Antibody variants against dihydroneopterin aldolase

A lysine on one helix of dihydroneopterin aldolase is the landmark of this target's site, offering both a charged tip and a long hydrocarbon stem. Around it lie helices and strands of mixed polar and hydrophobic character. The binder is an antibody Fv with a heavy chain (HC) and a light chain (LC). All structures and binding outcomes here are computational estimates, and none has been measured.

Target sequence: MMDILFIDRLTVMAYIGINDWEKNCLQKLIFDLQLSCNTEFFEDHQSVVSYIDYTHVNQVILSLVSQKHFYLIEDVANLIANTLIEKFCIYWVRVKVNKPGAIHNACNVGICVERKNKTLLKSLKKS

Starting design: VH: EVTLKESGPALVKPTQTLTLTCTFSGFSLRTSNRAAGWIRQPPGKALEWLANIRFSIIKRYNPSLKNRLTISKDTSKNQVVLTMTNMDPVDTATYYCARAWFDAFDVWGQGTMVTVSS VL: DIQMTQSPSSLSASVGDRVTITCLASEDIINFLAWYQQKPGKAPKLLIYAASFLQSGVPSRFSGSGSGTDYTLTISSLQPEDFATYYCQQNDKYPFTFGGGTKVEIK

Structure prediction before any mutation:
Amino acid sequence: MMDILFIDRLTVMAYIGINDWEKNCLQKLIFDLQLSCNTEFFEDHQSVVSYIDYTHVNQVILSLVSQKHFYLIEDVANLIANTLIEKFCIYWVRVKVNKPGAIHNACNVGICVERKNKTLLKSLKKS
Amino acid sequence: EVTLKESGPALVKPTQTLTLTCTFSGFSLRTSNRAAGWIRQPPGKALEWLANIRFSIIKRYNPSLKNRLTISKDTSKNQVVLTMTNMDPVDTATYYCARAWFDAFDVWGQGTMVTVSS
Amino acid sequence: DIQMTQSPSSLSASVGDRVTITCLASEDIINFLAWYQQKPGKAPKLLIYAASFLQSGVPSRFSGSGSGTDYTLTISSLQPEDFATYYCQQNDKYPFTFGGGTKVEIK
């Protein structure tokens, strides 16, 4: 059984978008994250449990999002998802990025990406 | 408190294979997804990253040393092992093992000096 | 490989001075930058991770800044125990690479 760590409505001010006015104007991005945690693997014929330091996950996300101007919210979502997979060795993540106000007559526009660590999936303990 | 200790030969002849062992205390390699790695430092020179390992199967190597490095983990002994083939005098350095977090090395061993000479 | 150019290679400073060390990456490393302190005969010690976050137990006089390719370590008021060699390291892409080091000496 896989446990899921949630980080909901992580709010970051970012430079995002393709329009000229967006290059000098901070906009709100809202992140919902789901991360696999406490997952057991077989390694050297032993069970190993994967842990997540969610405080450091938050810090890294804030650093990545505020480091430059991004044109597309999917670029932000993909960067975060790939970083979580690679740097924190998490074998499943779902990253949802919301850009409120991106379309005048919509409450919200967003992208949701999902990533798996294919190497770790081979070691997953089946129960 | 987490400590790491490198062990291995202080002197190696050219062409021989170097095997270094890193023993962890106060931290279990069995129960953690943190990476362990090896870094070397030639006398008076900068640090050079060699290899990282996670979960026994996720291994990364410095491509400049391609095919010379093998990293492995022995969770029963709480050890990480580095093997480096075809040693040359330019490989003379202090070899450090370290624990990584976010691919930054937050805990280091004291280092072991390895001299390669005839 | 991402080359890390560190400057200056050495500097002399007095206790209480503000010290600034720079590190230039050959390409954007998106804040995947660590700073280490190394005293003679000792292993390196992590000071800063993710460009600007202070490692636990590191005095607040150390700070990291920068983005993209340009990064800076600052010691706001140099102390006697800060005389050491400092290294930056990018951990964005393999192989992880270090700067050449900055030796901080007593003036």

Numbering runs sequentially along each chain. Binder residues carry HC or LC, and residues without a chain label belong to the target. Each mutant is built on, and compared with, the best design so far, called the template.

1. Are LC I30V, LC F32R and LC Y49E bad news for predicted binding? Result: Yes, very bad news, and the template stays. In the starting CDR-L1, LC I30 rests on Q67 and LC F32 lies against L64, T83 and K87, while framework residue LC Y49 hydrogen-bonds to Q59. The mutant cannot be placed reliably, so its contacts are unknown. A positive arginine plausibly suits neither L64 nor K87, but any of the changes could contribute.

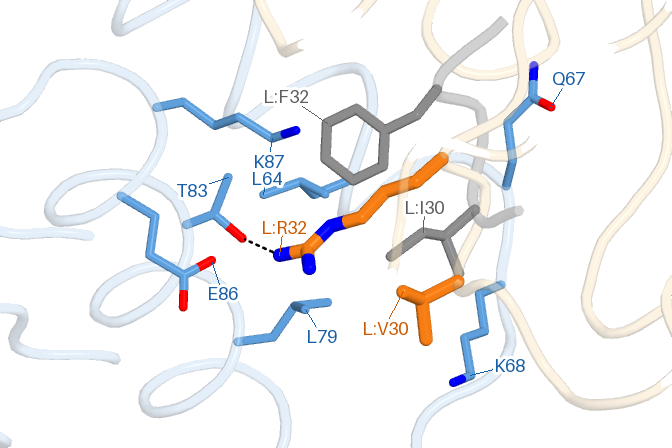
LC F32R and LC I30V are shown near L64, Q67, T83 and K87, with old side chains gray, new ones orange and target residues blue. Dashes in these pictures mark polar contacts in a single prediction; the description keeps to bonds found in a majority of the models.

2. Which word fits the predicted binding of the mutant with HC S56E, HC I58F and LC D28Y: stronger or weaker? Result: Weaker, so the changes are dropped. In the template's CDR-H2, HC S56 hydrogen-bonds to E43 and HC I58 sits against T119 and L120. LC D28 only grazes Q67 and K68. No dependable model of the new interface emerges, though repulsion between the added glutamate and E43 is a reasonable suspicion.

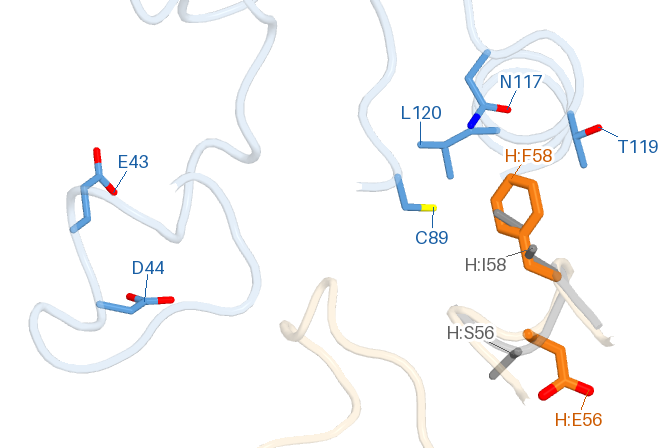
HC I58F and HC S56E are shown with target residues E43, T119 and L120.

3. Would LC N31H, LC Y49N and LC F53L make a stronger or a weaker candidate? Result: Weaker, the prediction suggests, and the template stands. The original residues all meet one helix: LC N31 hydrogen-bonds to S63 and LC Y49 to Q59, while LC F53 in CDR-L2 leans on Q59. The shorter replacements at LC 49 and LC 53 may fail to reach it, but the mutant's placement is too uncertain to tell.

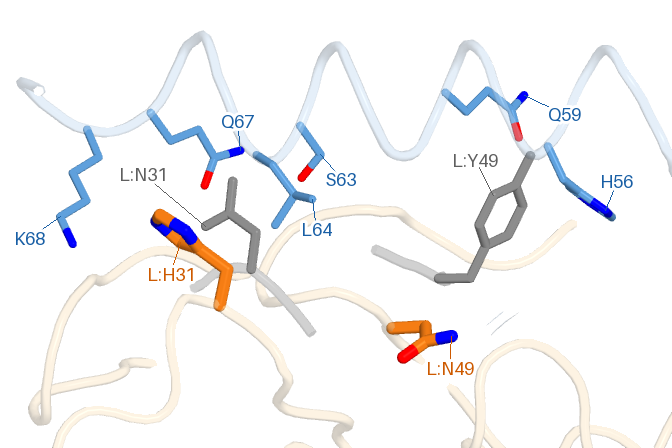
LC N31H and LC Y49N appear beside target residues H56, Q59, S63 and Q67.

4. Do LC D28Q and LC F53N leave predicted binding unchanged? Result: Yes, essentially unchanged, and the template is kept. LC Q28 brushes K68, where the aspartate brushes both Q67 and K68. LC N53 gives up the ring's contact with Q59 and finds no steady partner, while HC F102 shifts from K87 to H56. The aromatic ring at LC 53 therefore seems dispensable in this setting.

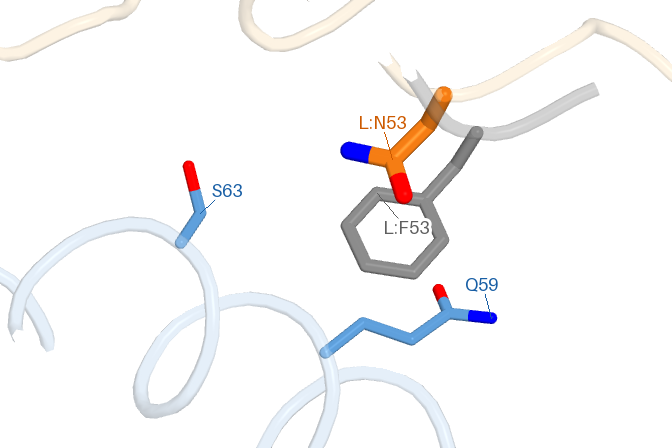
LC F53N is shown with target residues Q59 and S63.

5. Is the combination of HC R30M, HC N33M and HC I58G bad news for binding? Result: Yes, binding is predicted to weaken, and the mutant is set aside. In the template's CDR-H1, HC R30 hydrogen-bonds to Q46 and HC N33 lightly meets S50, Y51 and F88. Methionine cannot reproduce arginine's side-chain hydrogen bonding, and glycine at HC 58 has no side chain to lay against T119 and L120. Either loss could matter, but there is no trustworthy pose to check.

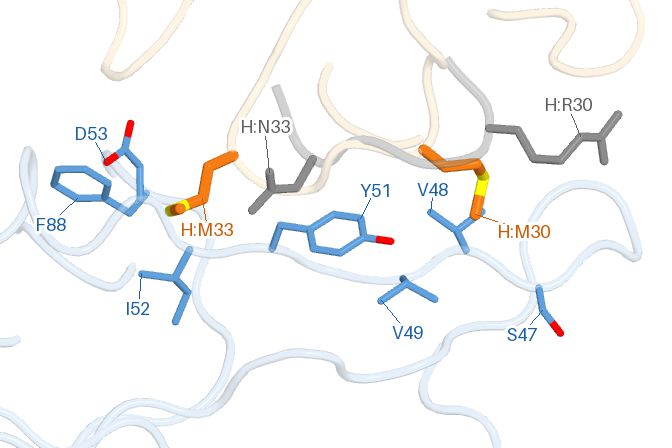
HC N33M and HC R30M are laid onto the template's pose, near target residues S47, V48, Y51 and F88.

6. Stronger or weaker: which describes the expected binding with HC W101S and LC F53N? Result: Weaker, and neither change is kept. HC W101 in CDR-H3 both presses against H56 and hydrogen-bonds to it, while the mutant's contacts remain unresolved. Because LC F53N is tolerated in mutant 4, suspicion falls on HC W101S, whose serine may be too small to cover H56.

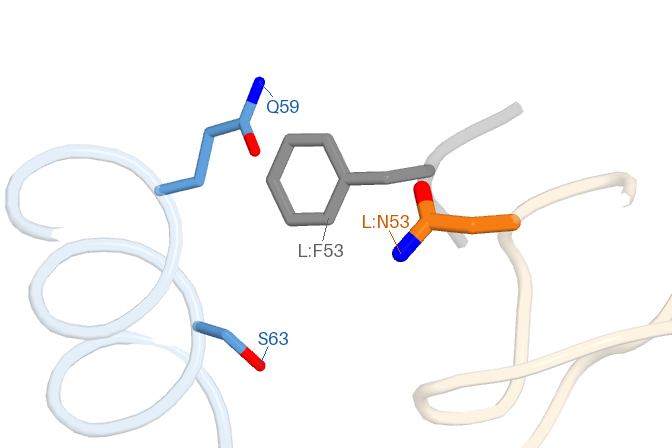
LC F53N, one of this mutant's changes, appears beside target residues Q59 and S63.

7. Would the mutant with HC F55L and LC N91D be a stronger or a weaker candidate? Result: Neither; it is computed to be about equivalent, so the template stays. HC F55 touches F41, S50 and C89, whereas leucine retains only F41. In CDR-L3, LC D91 preserves the hydrogen bond to K87, probably because that bond uses the binder's backbone. HC F102 again trades K87 for H56.

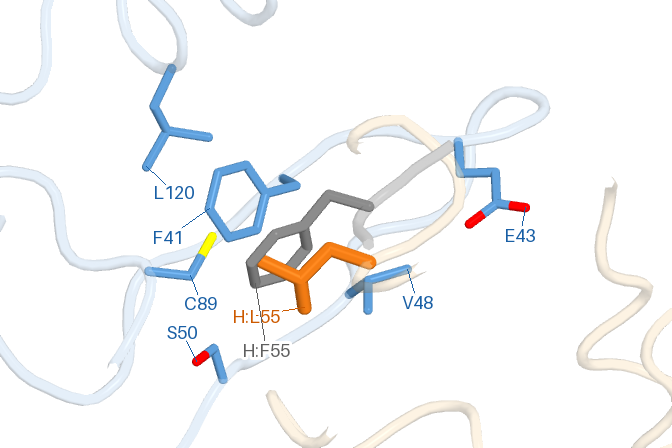
HC F55L is shown among target residues F41, S50 and C89.

8. Do HC F102G and LC I30F leave binding unchanged? Result: No, predicted binding falls sharply, and both are discarded. In the template, HC F102 nestles against V60, K87 and F88, and LC I30 meets Q67. Glycine would leave that largely hydrophobic patch uncovered, and a ring at LC 30 might crowd the helix. Without a reliable pose, both explanations remain guesses.

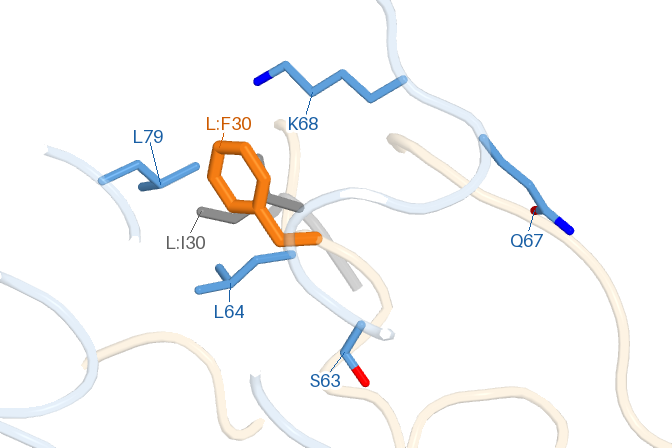
LC I30F is shown near target residues L64, Q67 and K68.

9. Are HC F102L and LC F32W bad news for predicted binding? Result: No, they are good news, and this mutant becomes the template. HC L102 keeps F88 but lets go of V60 and K87. LC W32 retains L64, T83 and K87 and also reaches V60. Elsewhere, HC R54 loses its hydrogen bond to the K87 backbone. The larger ring and smaller neighbor may share this hydrophobic surface more comfortably, though neither change can be credited alone.

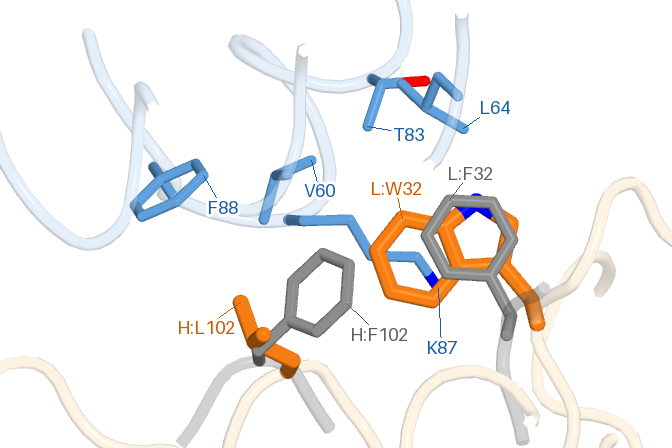
LC F32W and HC F102L appear with target residues V60, L64, T83, K87 and F88.

10. Which word suits modelled binding with HC T31S and HC F55Y: stronger or weaker? Result: Neither; it is about equal, and the template is retained. HC T31 skims V48, whereas HC S31 makes a backbone hydrogen bond to S50. HC Y55 keeps the phenylalanine's contacts with T39, F41, C89 and L120, adds S50 and hydrogen-bonds to the C89 backbone. HC R54 also regains its bond to K87. These added contacts do not explain the flat outcome.

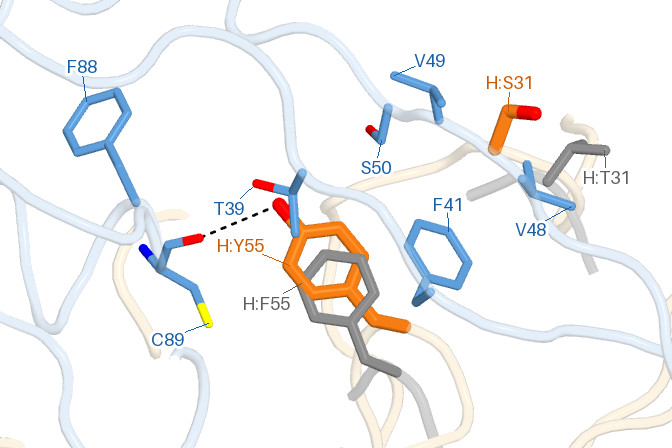
HC F55Y and HC T31S are shown with target residues T39, F41, V48, S50 and C89.

11. Would LC N31I and LC N91H give a stronger or a weaker candidate? Result: Far stronger, by prediction, and both enter the template. LC N31 at this stage rests on Q67, and isoleucine extends that contact to L64, plausibly a better match for a hydrophobic partner. LC H91 keeps the backbone hydrogen bond to K87. Farther away, LC Y49 gains a hydrogen bond to H56 and HC F55 reaches V48, while the salt bridge from LC D28 to K68 disappears. The gain belongs to the pair and may involve this wider adjustment.

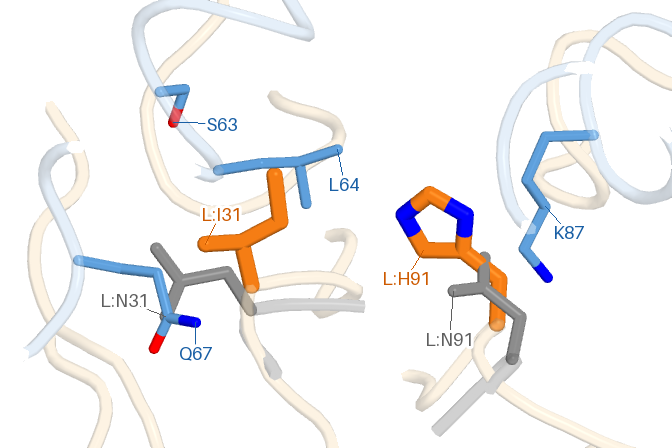
LC N31I and LC N91H appear with target residues S63, L64, Q67 and K87.

12. Do HC R54Q, HC I57Y and HC W101I leave binding unchanged? Result: No, predicted binding goes up, and all three join the template. HC Q54 stays against C89 and HC I101 against H56. Where HC I57 touches T119, the tyrosine spreads over F41, F42, E43, Q46 and V48. HC N33 also engages Y51, while HC S56 loses its hydrogen bonding to E43. A broad ring covering the strands is a plausible source of the gain, although it is not tested alone.

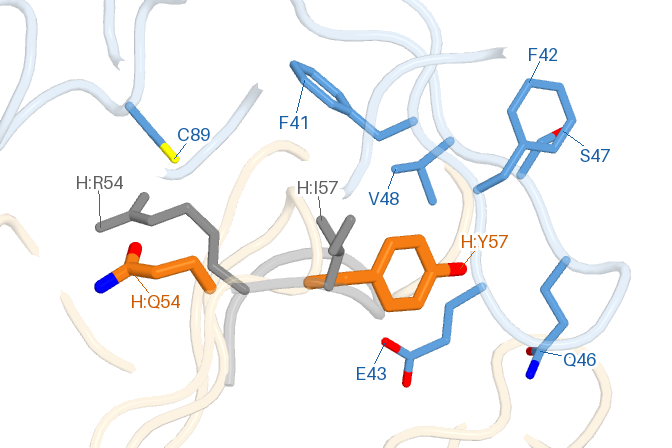
HC I57Y and HC R54Q are shown near target residues F41, F42, E43, Q46, V48 and C89, with the unmutated binder laid onto the mutant's pose.

13. Do HC N33Y, HC Y57F and HC I101L spell bad news for predicted binding? Result: No, neither good nor bad, so the template stays. HC F57 covers the same strand residues as tyrosine, suggesting that the ring matters more than its hydroxyl. HC Y33 still touches Y51 but loses S50 and the hydrogen bond to the Y51 backbone. HC L101 keeps only a glancing contact with H56, and LC I30 picks up Q67.

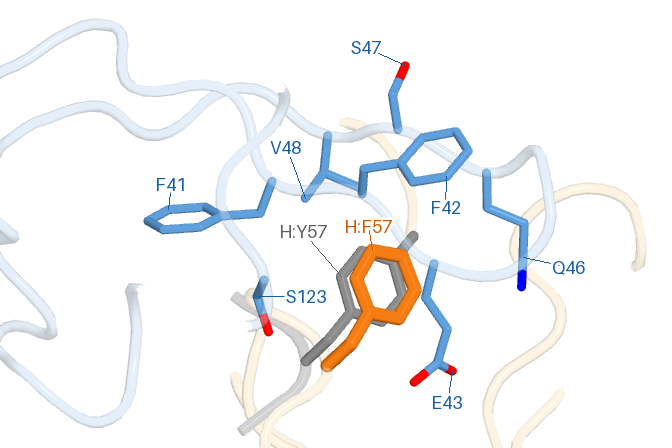
HC Y57F is shown with target residues F41, F42, E43, Q46 and V48.

14. Is stronger or weaker the word for predicted binding with HC F55P, LC I31R and LC D92Y? Result: Weaker by far, and the changes are dropped. HC P55 touches C89 in place of F41 and S50, and LC R31 keeps Q67 but loses L64. LC Y92 preserves the backbone hydrogen bond to K87, while HC L102 and LC Y49 both leave H56. Lost hydrophobic contact in both chains may explain the fall, and proline could also distort CDR-H2.

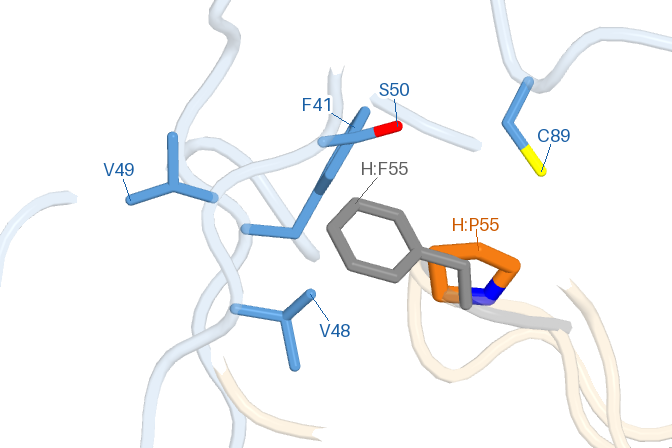
HC F55P appears among target residues F41, V48, S50 and C89.

The best design overall is mutant 12, which is predicted to bind far better than the start and has a confidently modelled interface. It carries HC R54Q, HC I57Y, HC W101I and HC F102L, together with LC N31I, LC F32W and LC N91H.

Final design: VH: EVTLKESGPALVKPTQTLTLTCTFSGFSLRTSNRAAGWIRQPPGKALEWLANIQFSYIKRYNPSLKNRLTISKDTSKNQVVLTMTNMDPVDTATYYCARAILDAFDVWGQGTMVTVSS VL: DIQMTQSPSSLSASVGDRVTITCLASEDIIIWLAWYQQKPGKAPKLLIYAASFLQSGVPSRFSGSGSGTDYTLTISSLQPEDFATYYCQQHDKYPFTFGGGTKVEIK

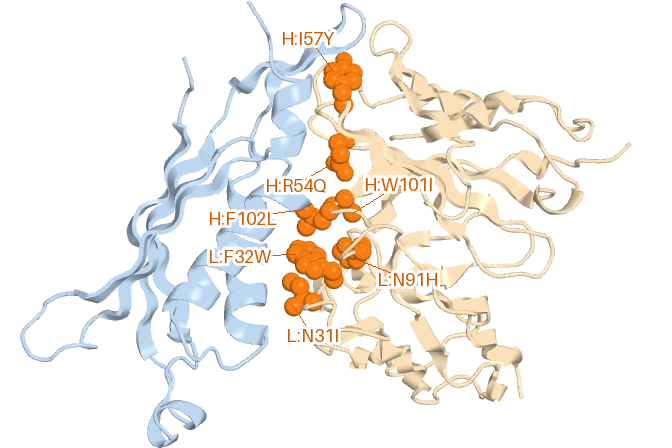
The whole final complex is shown with the target pale blue, the binder pale orange and side chains that differ from the start as orange spheres.

The predictions favor a binder that surrounds K87. In the final model, HC D103 supplies a salt bridge, the backbones of LC 91 and LC 92 supply hydrogen bonds, and LC W32 and HC L102 lie alongside it. On the helices, the favored combination is a large aromatic at LC 32 with branched hydrophobic side chains at LC 31 and HC 102, covering V60, L64, T83 and F88. At H56, it is tyrosine at LC 49 with a sizeable hydrophobic residue at HC 101. On the strands around F41, the predictions favor an aromatic ring at HC 57 and a ring or leucine at HC 55, with isoleucine retained at HC 58 for T119 and L120.

The changes to avoid are known only from combinations. The predictions disfavor mutants with arginine at LC 31 or LC 32, glutamate at HC 56, proline at HC 55, shorter polar residues at LC 49, or very small residues at HC 58, HC 101 or HC 102.